Fitting a minibinder to a helical surface flanked by arginines

How do you cover a greasy patch that has charges all around it? This site on the zinc finger DksA/TraR C4-type domain-containing protein from Frankiaceae mixes helical leucines and alanines with arginines and acidic side chains. A binder must bury the nonpolar surface while leaving each charge either a partner or access to water.

Target sequence: MTSETSALARLTAERADAAAALAALRERFASLLDDSYVNTDDEHDIEGTSIPFEREQVRATLREATTRLAEIDAALARLAAGRFGSCETCGGPIEPGRLDARPWVRSCIGCASRPGRR

Starting minibinder, 93 residues: SKNEEKEKIKEIIKEAIEIAKEIIKTHNISKPIKEYLETRIEILKEEAEKDSSPEDIKIELKSFLSILSEVVEDSDDPLAKKIEKLLEILEKA

Predicted starting complex, target first:
């Protein structure tokens, strides 16, 4: 009766967090590209790590945040279409505890742990 | 410019809202999902009036349109074709 409403509230809350995290990471990545940062590279105290290394670390985190937001959006889309809680691989139900912990999962435990599940 | 990009985004928001209202009228969706879509519509209207960054608004628009596409399901539906066109415009912007 209210399980759709509960899933919707959880996914909406998770989405708000993911979107805020993504926005913060995009801002941090932009600041690493700042001209003044490049201009101080040769003459100023630079931490012991190289600029390309820090940039790649933020870029990797940015990709992870983008992926998380996309997963949550896909789960919201499945919920809106009436397909929330169905395993994409076998069509059977996804375990309720798995959905409670991670409402964006697409597969039941059995299908997610099998090699070659294409 | 950012002002020109924001005006184009406002037009896409208006079209997305019209598509969403038509889906709510013509498709069988549950009351909680209807209320969710109506809430997303109000948020998009507020974003169009604010000085939110174009990139943040584009992320929200792509999310909303993708959800609407799954509700429609039938790719031959005229509403699905309108959604796809808007998503293509957003990818290029």

All structures and binding effects here are computed, and none is measured in a laboratory.

The binder meets the site mainly through helices 2 and 3. In each round, a script applies mutations to the best design so far, called the reference. Mutated residues always belong to the binder, and the target's residues are labelled as such.

1. S63V+V71Y+E73M replaces a serine hydrogen-bonded to target R15 and D73, a valine resting on target A80, and a glutamate grazing target A81 and R83. The short version: likely far worse binding. The variant has no reliable placement on the target. Valine cannot keep serine's hydrogen bonds and tyrosine may crowd its site, but these effects cannot be separated. The starting design remains the reference.

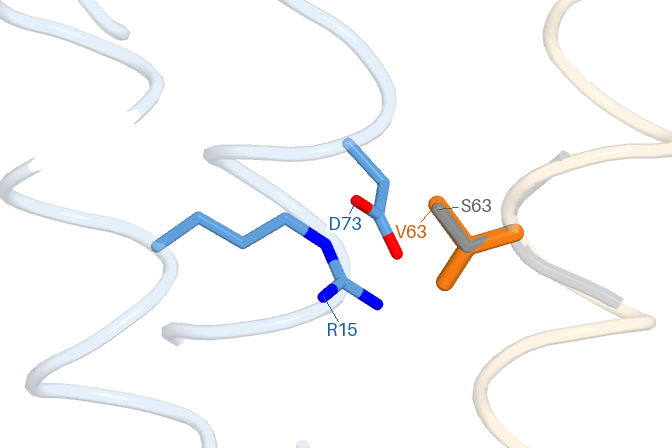
S63V overlaid on the reference pose near target R15 and D73, with the old side chain gray, the new one orange and target residues blue. Throughout, dashed lines are the polar contacts of just the one model drawn; the description keeps to bonds found in a majority of the models.

2. P32K+D56Y+I59Y changes a proline that brushes target E4, T5 and L8, plus the aspartate salt-bridged to target R26 and the isoleucine lying against it. With these in place, predicted binding is much weaker than for the reference. No dependable complex emerges. Trading a charge pair for two bulky rings plausibly spoils the fit around that arginine.

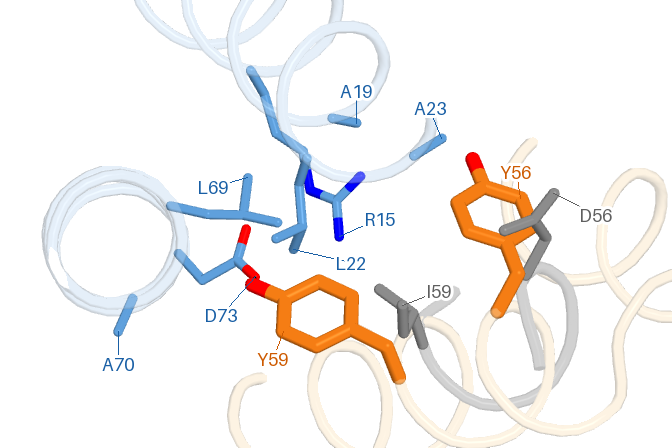
I59Y and D56Y with target R15, L22, A23, L69 and D73.

3. S66G+I67L+V71A alters helix 3, where S66 skims target A77, I67 sits against target L76 and A77, and V71 meets target A80. In this variant, the modelled interaction is greatly weakened. L67 keeps the same partners, but G66 and A71 make no lasting contact. Binder R40 gains a salt bridge to target D73, and D56 leans on target R26. Lost nonpolar contact, or a helix loosened by glycine, may outweigh those gains.

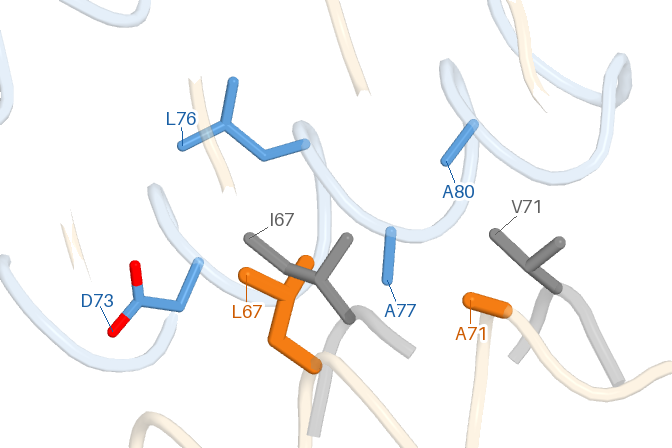
I67L and V71A with target D73, L76, A77 and A80.

4. E55R+E60S+S66I replaces E55, which lies along target R26, E60, which salt-bridges target R15, and S66, at the edge of target A77. For binding, the combination is predicted to be very harmful. Its pose is uncertain, but charge offers an explanation: two carboxylates facing arginines disappear, and one becomes a positive group.

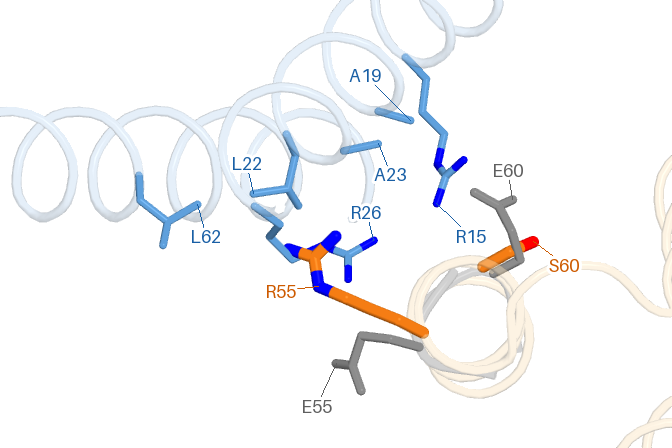
E55R and E60S overlaid on the reference pose near target R15, L22 and R26.

5. Y36F+E60S+E70Q takes the hydroxyl off a ring covering target L8 and L76, and neutralizes the glutamates paired with target R15 and R83. In short, binding is likely much worse. The model cannot place the binder with confidence. The missing charge pairs are reasonable suspects, though the hydroxyl may matter too.

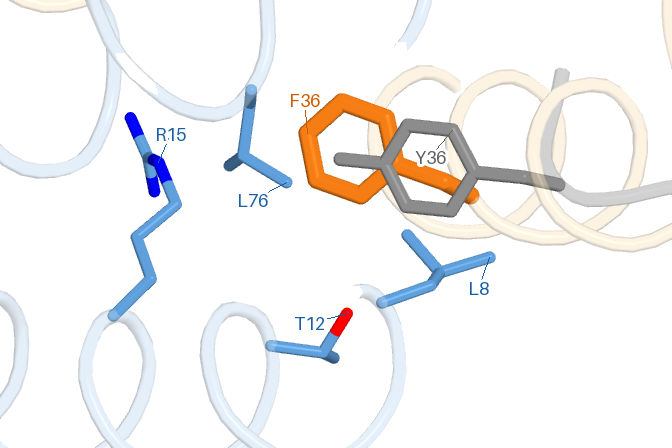
Y36F with target L8, T12, R15 and L76.

6. I59T+S63G+K82Q changes the isoleucine against target R26, the serine bonded to target R15 and D73, and a helix 4 lysine with no lasting target contact. With these in place, computed binding is stronger than for the reference. T59 hydrogen-bonds to target R26, G63 only grazes target D73, and binder R40 gains a salt bridge to that aspartate. Threonine may suit the polar arginine better, and glycine may make room, though the same bridge did not rescue round 3. All three mutations carry forward as the new reference.

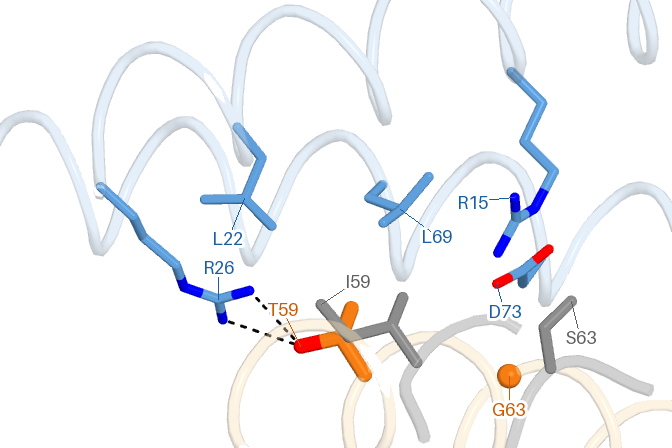
I59T and S63G with target R15, L22, R26, L69 and D73.

7. P32I+E73K+A80Y replaces the proline brushing target E4, T5 and L8, the glutamate now salt-bridged to target R83, and the binder's own A80, off the interface in helix 4. In this variant, the predicted interaction is preserved. I32 fits more fully against the proline's neighbors, and E70 against target R83. However, K73 puts a positive charge beside that arginine, and I33 loses target L8. Gains and losses may cancel, and the reference stays.

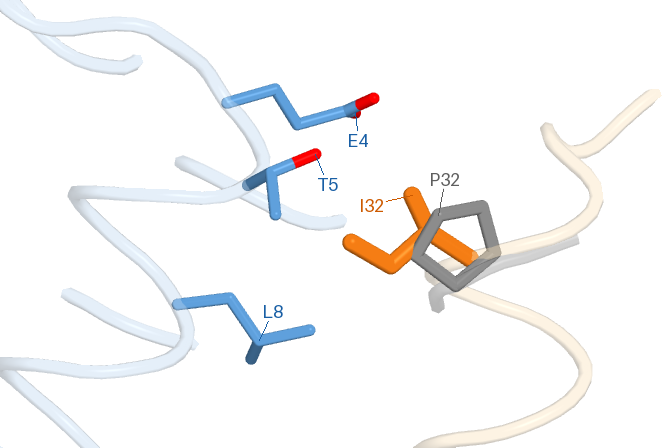
P32I with target E4, T5 and L8.

8. P32R+S66K+I67E puts charges at P32, lightly touching target E4, T5 and L8, at S66, skimming target D73 and A77, and at I67, seated on target L76 and A77. For binding, the set is expected to be severely damaging. No trustworthy pose results. Pressing a carboxylate against leucine and alanine is probably costly, because it sheds water without gaining a partner.

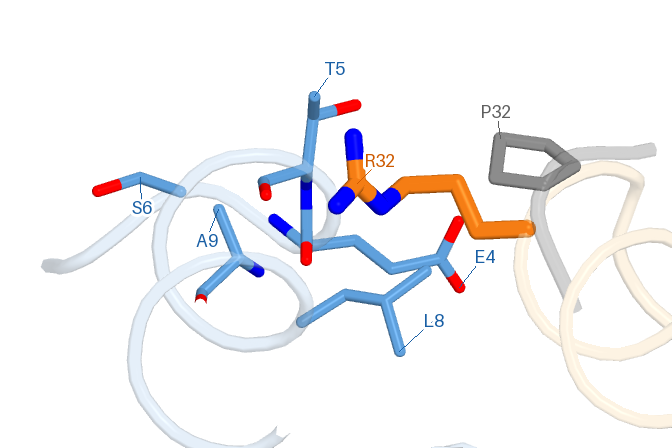
P32R overlaid on the reference pose near target E4, T5 and L8.

9. P32K+I33T+E60H changes that same proline, the isoleucine nestled among target L8, L79 and A80, and the glutamate paired with target R15. The short version: likely far worse binding. New contacts cannot be assigned reliably. Threonine offers less nonpolar surface and histidine lacks the negative charge, so two separate anchors may weaken together.

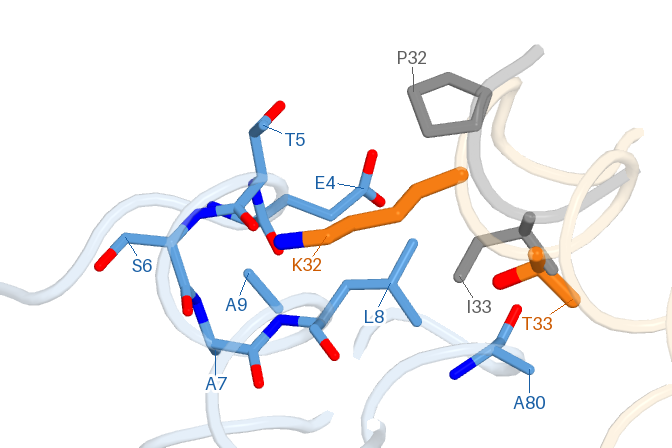
I33T and P32K overlaid on the reference pose near target E4, T5, L8 and A80.

10. I33V+D56E+E73W trims the isoleucine touching target L8, L79 and A80, lengthens the aspartate bridging to target R26, and replaces the glutamate bridging to target R83. With these in place, predicted binding is weaker than for the reference. V33 retains only target A80, E56 merely brushes target A23 and R26, and W73 finds no steady partner. Reach appears to matter even when a side chain keeps its chemical character.

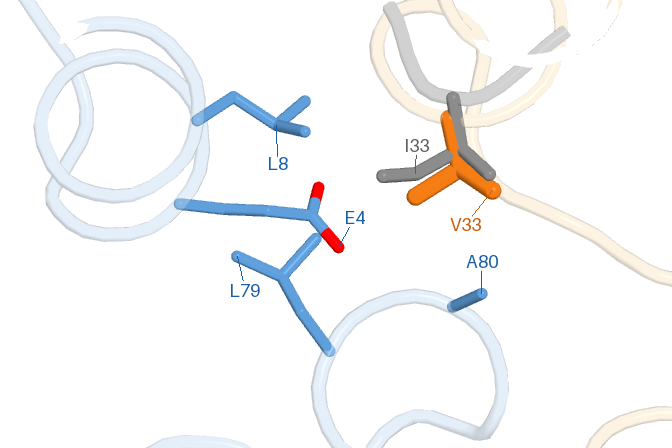
I33V with target E4, L8, L79 and A80.

11. Y36Q+E55I+E60D replaces the ring over target L8 and L76, a glutamate now holding target R26 by a salt bridge and a backbone hydrogen bond, and the glutamate paired with target R15. In this variant, the computed interaction is sharply weakened. Q36 keeps target L8 and hydrogen-bonds to target T12, but loses target L76. I55 touches target R26 without either polar link, and S30 loses its hydrogen bond to target E4. D60 keeps its salt bridge, which suggests that the damage lies mainly elsewhere.

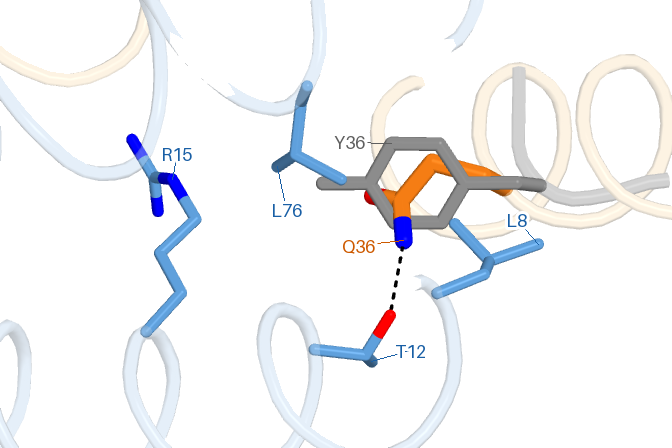
Y36Q with target L8, T12, R15 and L76.

12. P32I+K62R+A80Y changes the proline skimming target E4, T5 and L8, along with two binder residues that lack steady target contacts. For predicted binding, the trio is inconsequential. I32 settles against target L8 while I33 lets go of it, so one contact may simply replace another. The reference is unchanged.

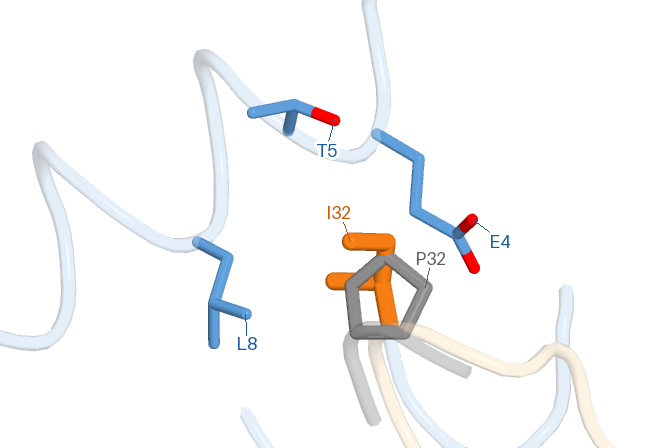
P32I beside target E4, T5 and L8.

13. R40K+T59S+E73R alters the arginine that lies against target R15 and bridges to target D73, the threonine bonded to target R26, and the glutamate paired with target R83. In short, there is likely no change. S59 keeps the hydrogen bond, but K40 and R73 sit near like charges without their predecessors' salt bridges, and E55 loses its bridge to target R26. The contacts do not explain why this is tolerated. The reference stays.

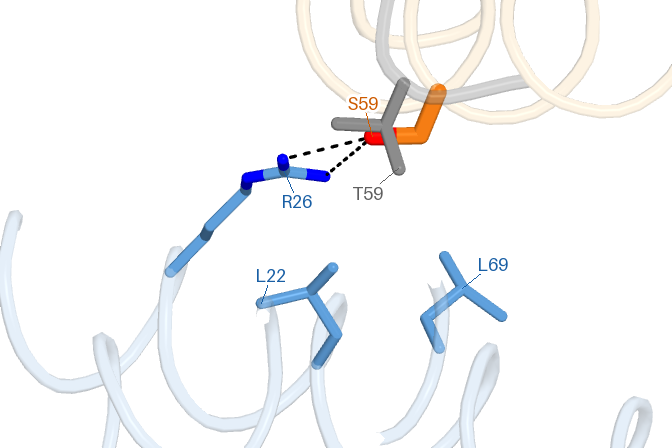
T59S with target L22, R26 and L69.

14. E55R+E60D+I67K changes the glutamates paired with target R26 and R15, and the isoleucine on target L76 and A77. With these in place, binding is expected to be much weaker than for the reference. The binder finds no convincing position. R55 may repel the arginine it faces, while K67 would bring a charge onto nonpolar surface.

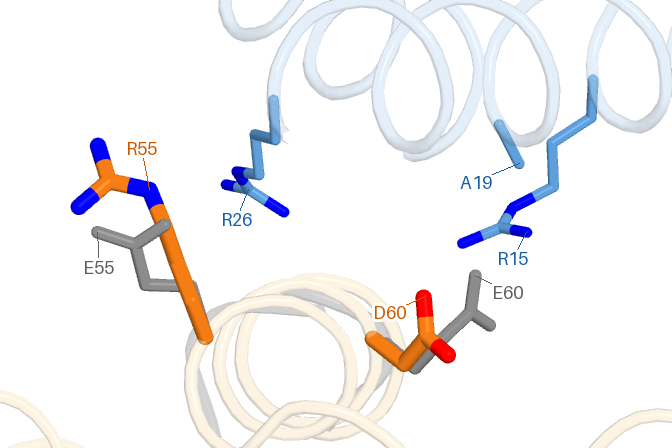
E55R and E60D overlaid on the reference pose near target R15, A19 and R26.

15. T59D+S66F+I67Y replaces the threonine bonded to target R26, the serine grazing target D73 and A77, and the isoleucine against target L76 and A77. In this variant, the modelled interaction is greatly weakened. The complex is too uncertain to show new contacts. Aspartate could in principle pair with arginine, so crowding by the adjacent aromatic rings seems the likelier problem.

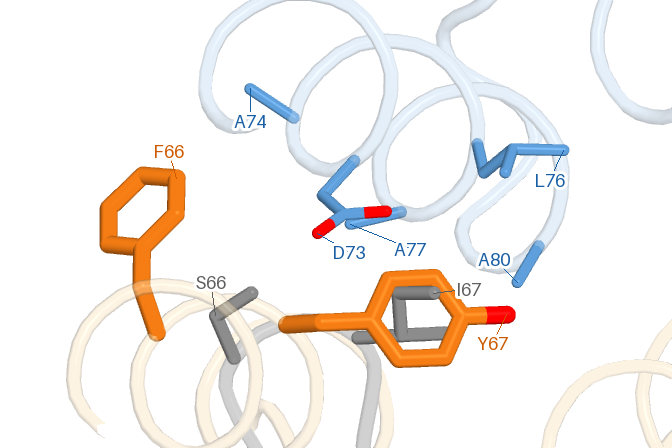
I67Y and S66F with target D73, L76, A77 and A80.

16. E5R+P32I+L68F changes the proline brushing target E4, T5 and L8, plus residues in binder helices 1 and 3 that make no lasting target contact. For binding, the combination is predicted to be beneficial. I32 fits snugly where proline only brushed, while R5 and F68 stay off the target. Y36 gains target T12, and E70 adds close contact and a backbone hydrogen bond with target R83. Meanwhile, E55 loses its salt bridge to target R26 and I67 loses target L76. Since variants with P32I made no difference in rounds 7 and 12, its companions probably matter, perhaps through helix packing or overall charge. All three mutations join the reference.

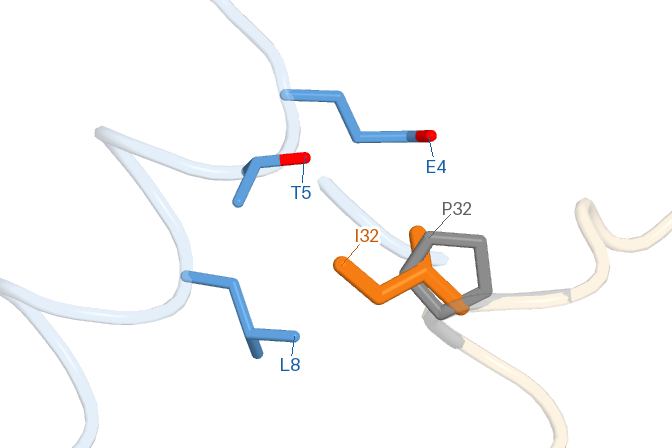
P32I and target residues E4, T5 and L8.

17. S30D+Y36F+E55L alters the loop serine hydrogen-bonded to target E4, the tyrosine over target L8, T12 and L76, and the glutamate lying along target R26. The short version: likely far worse binding. No reliable arrangement appears. D30 may repel the target glutamate. This is also another poor result involving Y36F, although neither tests it alone.

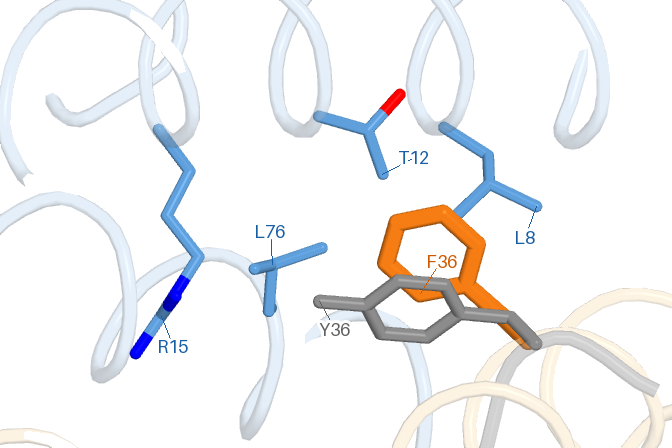
Y36F overlaid on the reference pose near target L8, T12, R15 and L76.

18. Y36W+E55S+E73N enlarges the ring on target L8, T12 and L76, shortens the glutamate along target R26, and neutralizes the partner of target R83. With these in place, computed binding is weaker than for the reference. W36 keeps the leucines but loses target T12, S55 retains its contact and backbone hydrogen bond, and N73 only grazes target R83. T59 gains target L69 and V71 gains target A81, while I32 loses target L8. The larger ring may shift how the binder sits.

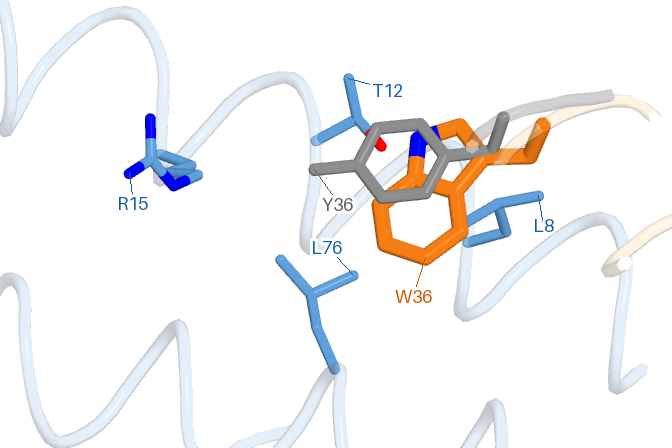
Y36W with target L8, T12, R15 and L76.

19. R40I+E55Q+E73G removes the charges from R40, which flanks target R15 and bridges to target D73, from E55, against target R26, and from E73, paired with target R83. In this variant, the predicted interaction is severely weakened. Its placement is unresolved. Round 13 tolerated losing salt bridges at these positions, so the trouble may instead be a greasy isoleucine among charges, or a loop loosened by glycine.

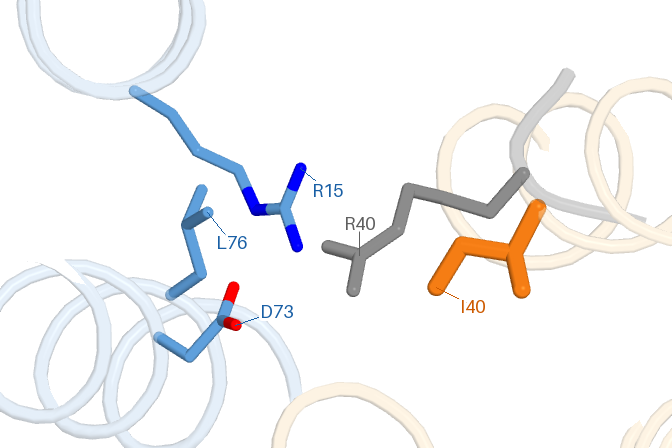
R40I overlaid on the reference pose near target R15, D73 and L76.

The best design overall comes from round 16 and carries E5R+P32I+I59T+S63G+L68F+K82Q. It is predicted to bind better than the starting design, and its interface is modelled with confidence.

Final sequence: SKNERKEKIKEIIKEAIEIAKEIIKTHNISKIIKEYLETRIEILKEEAEKDSSPEDIKTELKGFLSIFSEVVEDSDDPLAKQIEKLLEILEKA

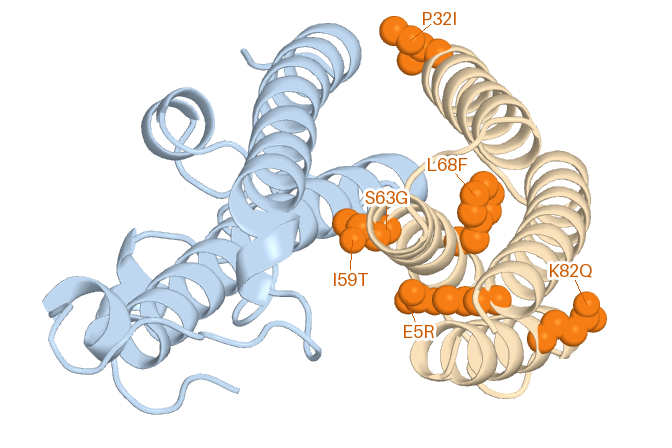
The whole final complex, with the target pale blue, the binder pale orange and side chains that differ from the start as orange spheres.

What does this target want from a binder? Every mutation came in a group, so preferences at single positions are inferences. The predictions favor a nonpolar center of well-matched size. On binder helix 2, I32 and I33 together cover target E4, T5, L8, L79 and A80, while Y36 spans target L8, T12 and L76. Every variant that replaces this tyrosine is predicted to do worse. On helix 3, the branched side chains of I67 and V71 meet target A77 and A80.

Around that center, the predictions favor acidic partners for the arginines: binder D56 for target R26, E60 for target R15, and E70 for target R83, with E73 apparently more dispensable. Binder E55 also lies along target R26, and a small hydroxyl side chain at position 59 hydrogen-bonds to it. Binder S30 bonds to target E4, and the favored designs pair R40 with target D73 beside a glycine at position 63.

The predictions argue against charges or large rings at binder positions 66 and 67, smaller side chains at 33 and 71, a positive charge at 55, and removing the acids at 56 and 60.